# Mutating a minibinder against an ACT domain-containing protein

The target is an ACT domain-containing protein from Candidatus Micrarchaeota.

Target sequence: MKTIVISADDKVGLLADISYLLAKAKINIETICVDVFSGRAVISLEVTDPVKGKQVVEAGGYKVEDLNAVVIKINEKDLSKVTKQLTDEGLKVQNVQVLAKDNHEMVYSMVVDKPKRANTLLQPHLITNKSYY

Starting minibinder: MKFRAVKDKATGKLLVRILRDDGTRLKFIYDKGQLVFIYKKDDEVKRLTFEVEEPMTLGQLIAFAEKKSDELIELVKKQ

This is the structural model for those sequences.
Amino acid sequence: MKTIVISADDKVGLLADISYLLAKAKINIETICVDVFSGRAVISLEVTDPVKGKQVVEAGGYKVEDLNAVVIKINEKDLSKVTKQLTDEGLKVQNVQVLAKDNHEMVYSMVVDKPKRANTLLQPHLITNKSYY
Amino acid sequence: MKFRAVKDKATGKLLVRILRDDGTRLKFIYDKGQLVFIYKKDDEVKRLTFEVEEPMTLGQLIAFAEKKSDELIELVKKQ
């Protein structure tokens, strides 16, 4: 079971829309994590079919991150340190985007050639980390 | 705002947890036709229990929680 990540402006009915799109495609949601940062929602979903789930949600008009992206929340000054950590371990980092801002904390999406390895290396910074506990 | 939802594989219970920006904590627990709503803010803890005749999926509970949280907060404050 794999994760898809969606970023969007926070609005009434956002989660209901996404849930209905997936339900109509007969894709089950196993877990959802949503963090809202200054009006931007970053949504991490564990679903039964992430490839079809991405296609369905994109067809609904939402931006879905590359399935090879790792998504982290860090202080903006630490981006070069994190990317160096990945490249020192032999990973290629190709596409870095900002999904949301919270003061000096940034949510970055980074497309990598080895996403499982990147998730392991950056585990403390992952948006799926249970930071609100 | 933080929103977390999960289906407990061992029990089949559905759980939604919400942390609002003002520090309000909400919890929705669905189990076997019973839905429990828990409101917690500061020292105040309040709860409502509903009977739900149709089985709920996690997606349905997510949508319900998003749509009804404000209404349920107002309802518990009248207790």

All structures and binding outcomes here are computer predictions, not measurements.

## Round 1: Ala5→Val and Glu66→Ala

Does predicted binding drop with Ala5→Val and Glu66→Ala? Yes, sharply, and no reliable pose remains. The binder's Ala5 pairs backbones with target Ile32, while its Glu66 hydrogen-bonds to the backbone of target Gly13 through Ala16, where a helix begins. Alanine's side chain cannot make those bonds, though valine may share the blame.

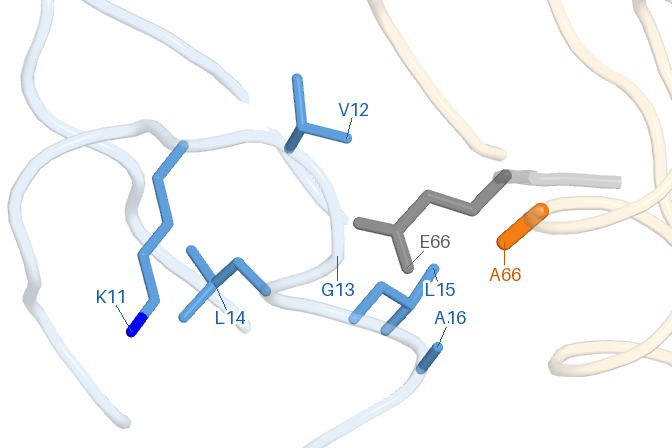
Glu66→Ala near target Gly13 through Ala16, with the old side chain gray, the new one orange and target residues blue. Only one of the repeated predictions is pictured each time, with dashes for its possible hydrogen bonds; the description keeps to bonds found in a majority of the models.

## Round 2: Lys2→Tyr

Is Lys2→Tyr beneficial, detrimental or neutral? Strongly detrimental in the prediction, with no dependable pose. The binder's Lys2 only grazes target Val34, Asp35 and Tyr132, so its contacts don't explain the loss.

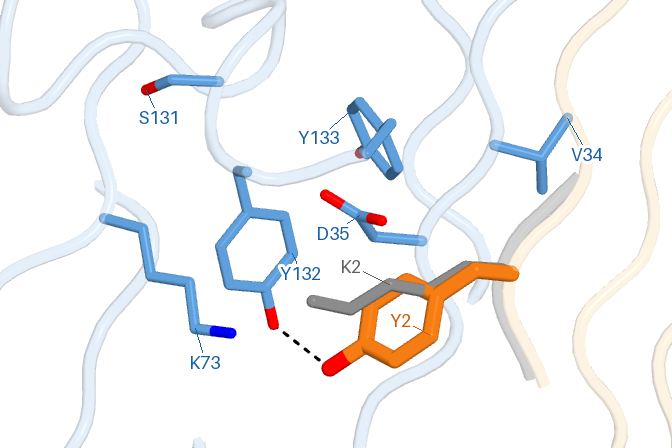
Lys2→Tyr near target Val34, Asp35 and Tyr132.

## Round 3: Phe3→Met

Is Phe3→Met worth synthesizing for tighter binding? Probably not, as predicted binding looks unchanged. On the binder's first strand, methionine keeps the backbone bond to target Val34 and the packing against Leu15 and Val34, but loses Ile32. Either hydrophobic side chain seems adequate.

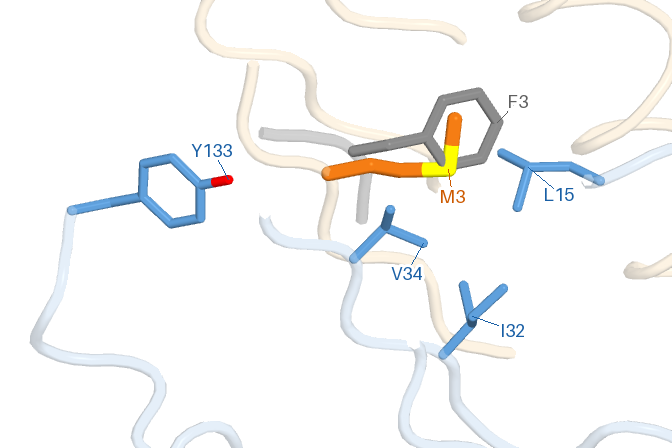
Phe3→Met beside target Leu15, Ile32 and Val34.

## Round 4: Lys2→Asn and Ala63→Gln

Which way would Lys2→Asn and Ala63→Gln move binding? Far downward, the model predicts, and the pose becomes uncertain. The binder's helical Ala63 rests on target Ala16, where a long polar glutamine may fit poorly. Replacing Lys2 has already proved costly, however, so either could be responsible.

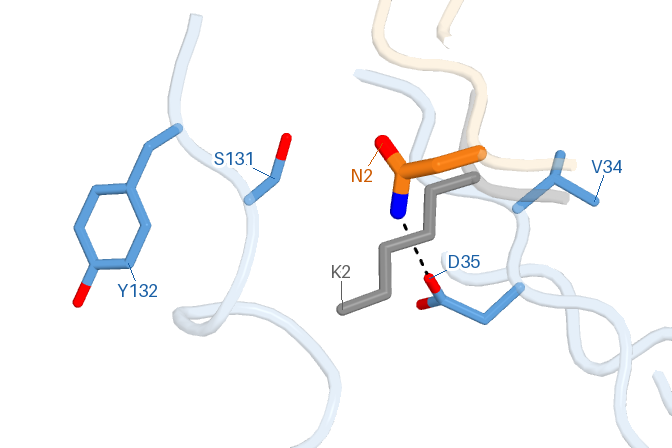
Lys2→Asn near target Val34, Asp35 and Tyr132.

## Round 5: Arg17→Met and Ile62→Val

Do Arg17→Met and Ile62→Val make a stronger or weaker binder? A much weaker one, by prediction. On the binder's second strand, Met17 keeps arginine's contact with target Tyr132 and adds Tyr133. On its helix, the shorter Val62 keeps target Leu15 and Ile32 but loses Ile29, and binder Phe3 slips off Ile32. Looser hydrophobic packing is a plausible cause, though neither mutation is tested alone.

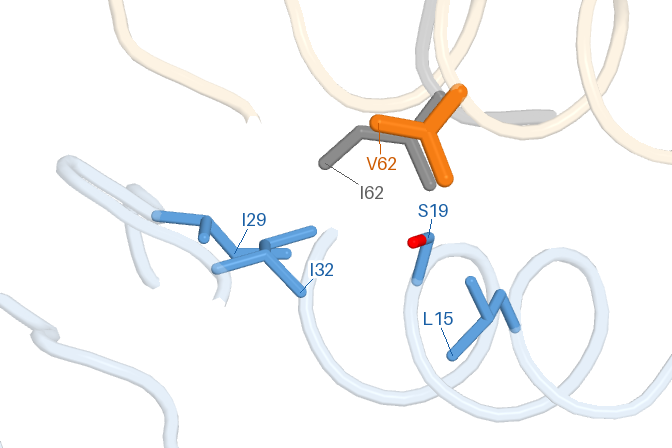
Ile62→Val among target Leu15, Ile29 and Ile32.

## Round 6: Phe3→Met and Glu66→Asp

Does binding fall with Phe3→Met and Glu66→Asp? No, it is predicted to climb, and this becomes the working design. Binder Met3 now matches phenylalanine's contacts, Asp66 keeps the bonds to target Gly13 through Ala16, and Lys67 gains contact with target Ala16.

Since Phe3→Met alone was neutral, the gain points to aspartate or the combination. Carboxylates suit the exposed backbone NH groups at a helix's start, and the shorter one may sit more snugly.

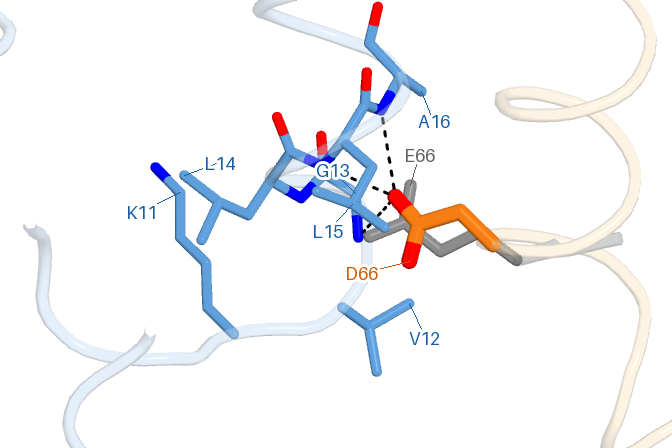
Glu66→Asp beside target Gly13, Leu14, Leu15 and Ala16.

## Round 7: Asp66→Phe

Would you label Asp66→Phe helpful, harmful or neutral? Very harmful to predicted binding, leaving no trustworthy pose. The binder's aspartate caps the target helix, and a bulky phenyl ring presumably cannot replace those hydrogen bonds.

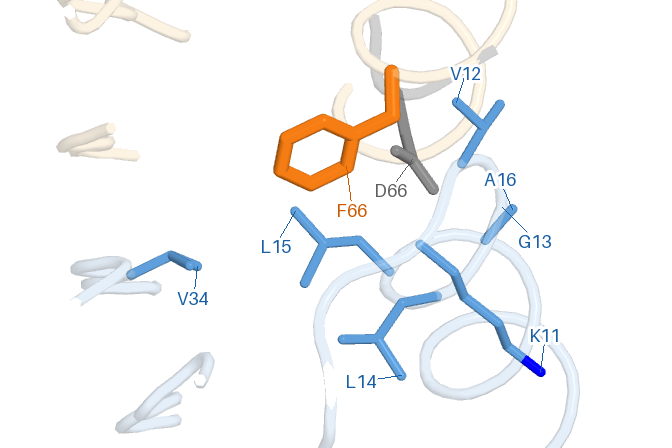
Asp66→Phe laid onto the earlier design's pose, near target Gly13 through Ala16.

## Round 8: Arg4→Tyr

Is the Arg4→Tyr variant worth making? Likely yes: predicted binding improves, and the mutation is carried forward. The binder's arginine touched target Cys33, bonded to Val34's backbone and formed a salt bridge with Asp35. Tyrosine gives up those polar links but packs against Thr31, Cys33, Lys130 and Tyr133, and that broad contact apparently counts for more. Binder Arg17 also gains a bond to target Tyr133's backbone.

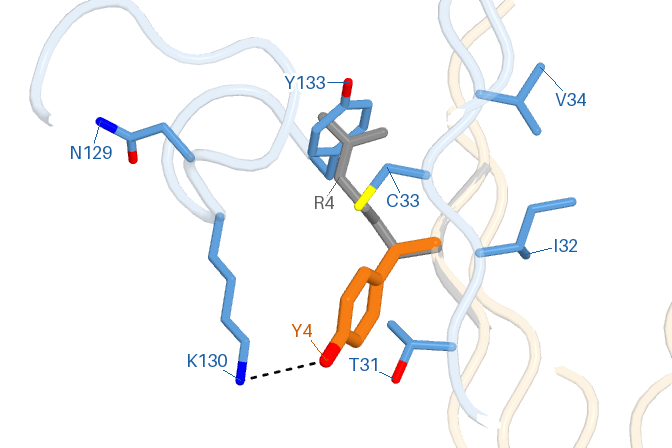
Arg4→Tyr among target Thr31, Cys33, Lys130 and Tyr133.

## Round 9: Lys2→His

If the working design acquires Lys2→His, where does binding go? Steeply down, according to the model. Here the binder's Lys2 forms a salt bridge with target Asp35, despite lying near the like-charged Lys73. Histidine hydrogen-bonds to Val34 and Asp35 and packs against Tyr132 and Tyr133. Losing the positive charge, along with binder Arg17's bond to Tyr133, may outweigh these new contacts.

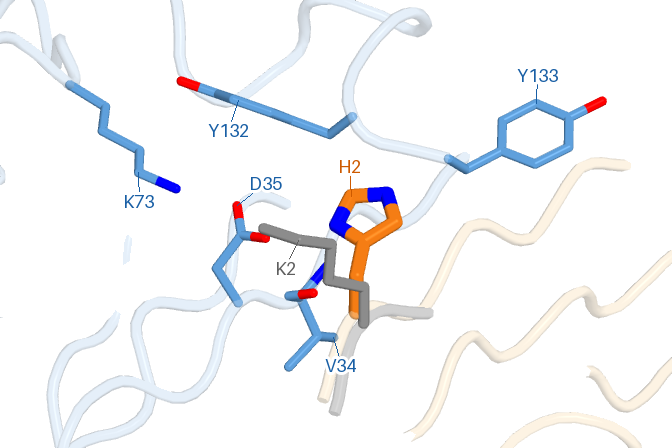
Lys2→His near target Val34, Asp35, Tyr132 and Tyr133.

## Round 10: Lys2→Phe and Leu58→Arg

Stronger or weaker with Lys2→Phe and Leu58→Arg? Far weaker in the prediction, with no credible pose. The binder loses Lys2's salt bridge to target Asp35 and puts a charge where its helical Leu58 lay against target Ile29 and Glu30. The two effects can't be separated.

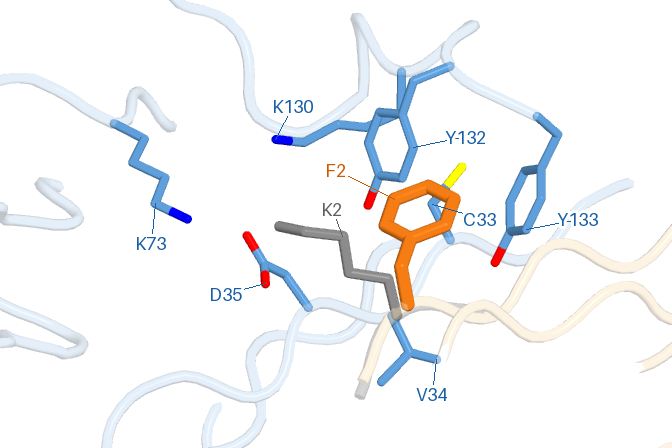
Lys2→Phe near target Asp35, Lys73 and Tyr132.

## Round 11: Met1→Leu and Leu58→Tyr

Does binding decline with Met1→Leu and Leu58→Tyr? Yes, the predicted drop is large. Binder Leu1 keeps the backbone bond to target Val36 but loses methionine's packing there. Tyr58 still touches target Ile29 and bonds to Glu30's backbone, while binder Ile62 loses Ile29. The ring may displace its neighbor, or the lost Val36 packing may matter.

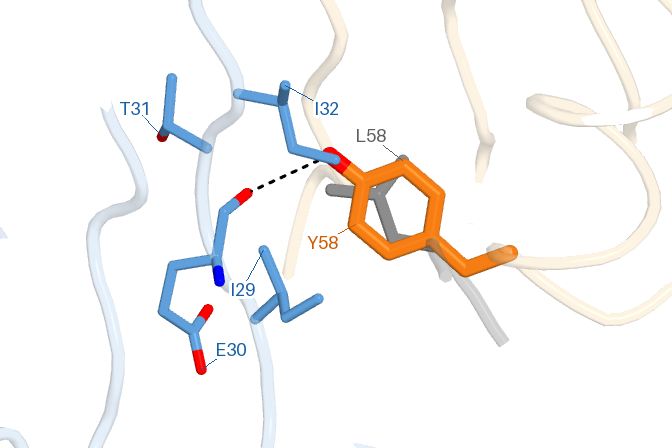
Leu58→Tyr beside target Ile29 and Glu30.

## Round 12: Met1→Ser and Ile62→Met

Are Met1→Ser and Ile62→Met beneficial, detrimental or neutral? Detrimental, the model says. Binder Ser1 also keeps only the backbone bond to target Val36. Met62 trades target Ile29 for Leu15, and binder Asp66 loses its bonds to Leu15 and Ala16. Weakened helix capping could contribute, but neither mutation can be singled out.

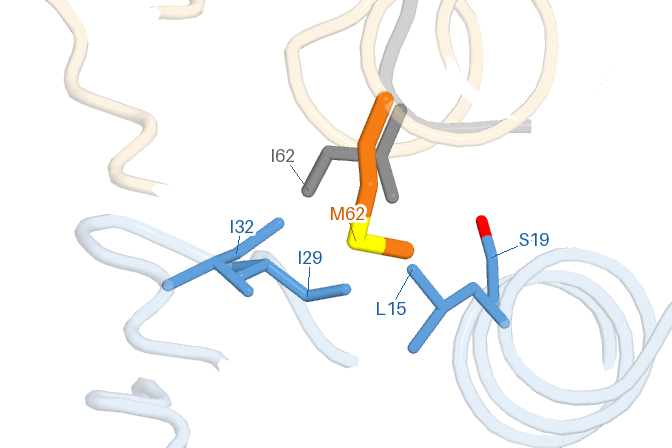
Ile62→Met among target Leu15, Ile29 and Ile32.

## Round 13: Ala5→Gly and Lys67→Leu

Do Ala5→Gly and Lys67→Leu merit synthesis? Likely so: predicted binding rises, and both join the working design. Binder Gly5 gives up packing on target Ile32 but keeps the backbone bond, while Leu67 takes over lysine's contact with target Ala16. Binder Met3 regains Ile32, and Asp66 regains its bond to Gly13. Glycine may allow a closer approach, and leucine may suit the nonpolar contact better, so the credit stays with the pair.

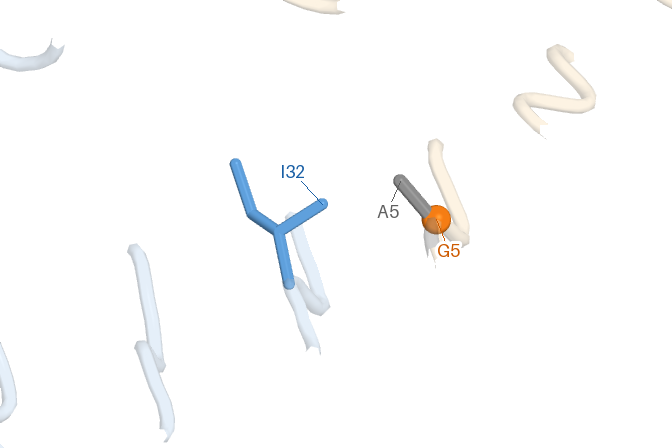
Ala5→Gly beside target Ile32.

## Round 14: Ala63→Val

Which direction does Ala63→Val take binding? Probably nowhere, as the prediction stays flat. Both binder side chains pack against target Ala16 and Tyr20. The extra bulk seems tolerated, although binder Asp66 loses its bonds to target Gly13 and Leu14. Alanine stays.

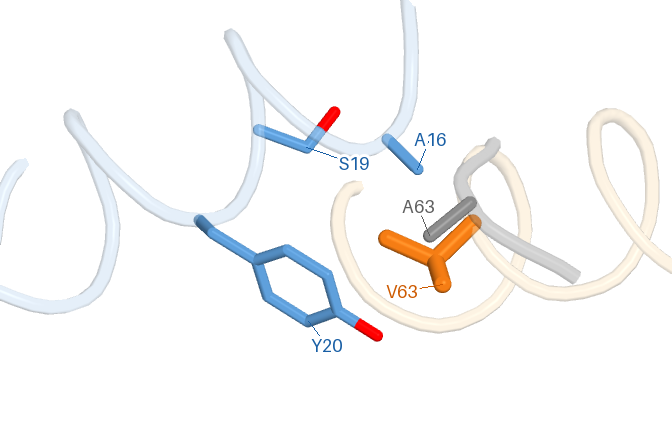
Ala63→Val beside target Ala16 and Tyr20.

## Round 15: Lys7→Ala and Leu58→Gly

Would Lys7→Ala and Leu58→Gly strengthen or weaken the binder? Neither: predicted binding is comparable, and the pair is not kept. Binder position 7 bonds to target Glu30 through its backbone, which alanine preserves. Gly58 only brushes target Ile29, suggesting that leucine's packing is dispensable.

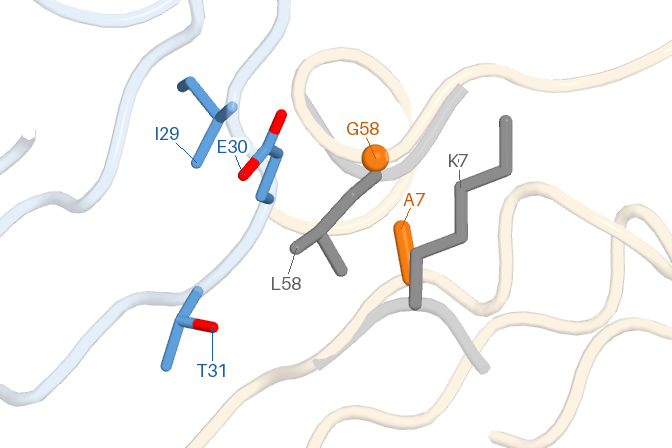
Leu58→Gly and Lys7→Ala near target Ile29, Glu30 and Thr31.

## Round 16: Leu67→Met

Does binding drop with Leu67→Met? No, it holds steady in the model. Both hydrophobic binder side chains rest on target Ala16, so exact shape appears to matter little. Leucine remains.

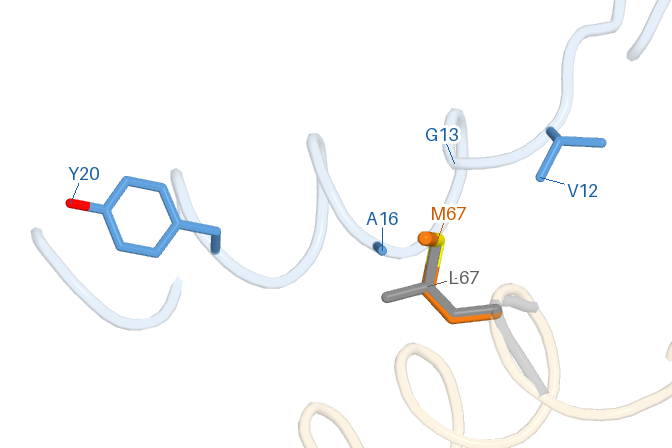
Leu67→Met near target Ala16 and Tyr20.

## Round 17: Gly5→Ile and Asp66→Phe

Are Gly5→Ile and Asp66→Phe a help, a hindrance or neither? A severe hindrance to predicted binding, with no convincing pose. Removing the binder's Asp66 cap was enough to do this in round 7, so we learn little about isoleucine opposite target Ile32.

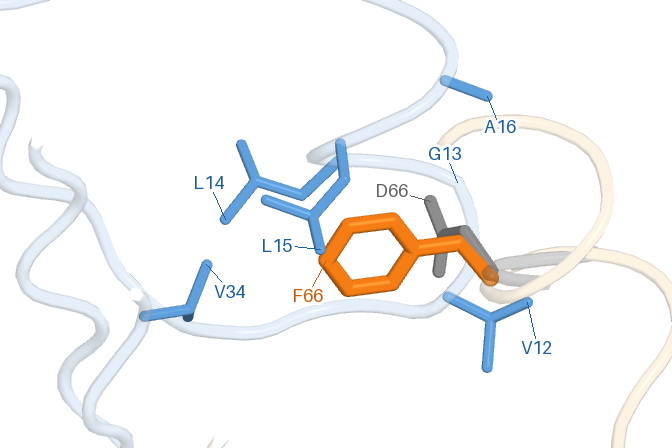
Asp66→Phe laid onto the earlier design's pose, beside target Gly13, Leu15 and Ala16.

## Round 18: Lys2→Phe and Tyr4→Leu

Is a variant with Lys2→Phe and Tyr4→Leu worth making? No, it is predicted to bind worse. Binder Phe2 leaves the like-charged target Lys73 behind and packs against Cys33, Asp35 and Tyr132. Leu4, however, loses tyrosine's broad contact and just skims target Ile32, and binder Arg17 loses its bond to Tyr133. The new ring apparently cannot compensate.

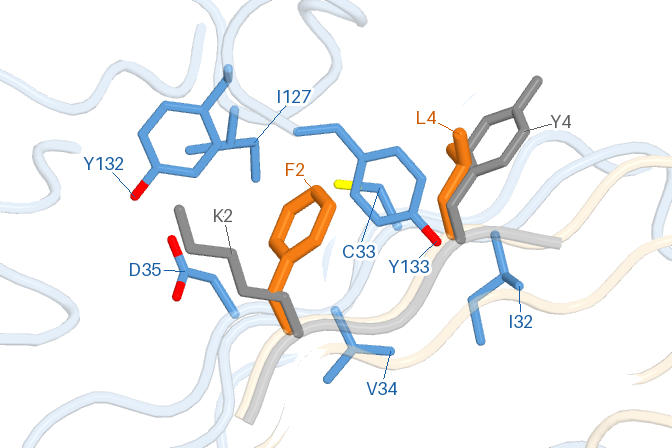
Lys2→Phe and Tyr4→Leu near target Ile32, Cys33, Asp35 and Tyr132.

## What this target wants

The best design comes from round 13 and carries Phe3→Met, Arg4→Tyr, Ala5→Gly, Glu66→Asp and Lys67→Leu. Its modelled interface is confident, and its predicted binding is far better than the start's.

Final sequence: MKMYGVKDKATGKLLVRILRDDGTRLKFIYDKGQLVFIYKKDDEVKRLTFEVEEPMTLGQLIAFADLKSDELIELVKKQ

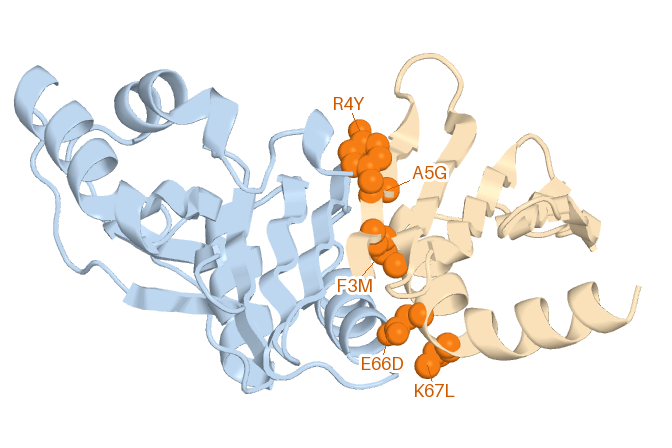
The final complex, with the target pale blue, the binder pale orange and side chains that differ from the start as orange spheres.

The predictions favor a binder strand whose positions 1, 3, 5 and 7 pair backbones with target Val36, Val34, Ile32 and Glu30. Along that strand, they favor methionine at 1, methionine or phenylalanine at 3, tyrosine at 4 and a tiny residue at 5, though position 5 was never changed alone. Lys2 is best kept: every variant replacing it fared worse, for reasons its contacts only partly explain. Binder Arg17 adds a bond to target Tyr133.

On the binder's helix, the predictions favor a carboxylate at 66, preferably aspartate, capping target Gly13 through Ala16. Beside it, they favor Ile62 against target Leu15, Ile29 and Ile32, alanine or valine at 63, and leucine or methionine at 67.

Avoid nonpolar replacements for the cap. Arginine or tyrosine at binder position 58, valine or methionine at 62, and glutamine at 63 also look risky, although each was tested only alongside another mutation.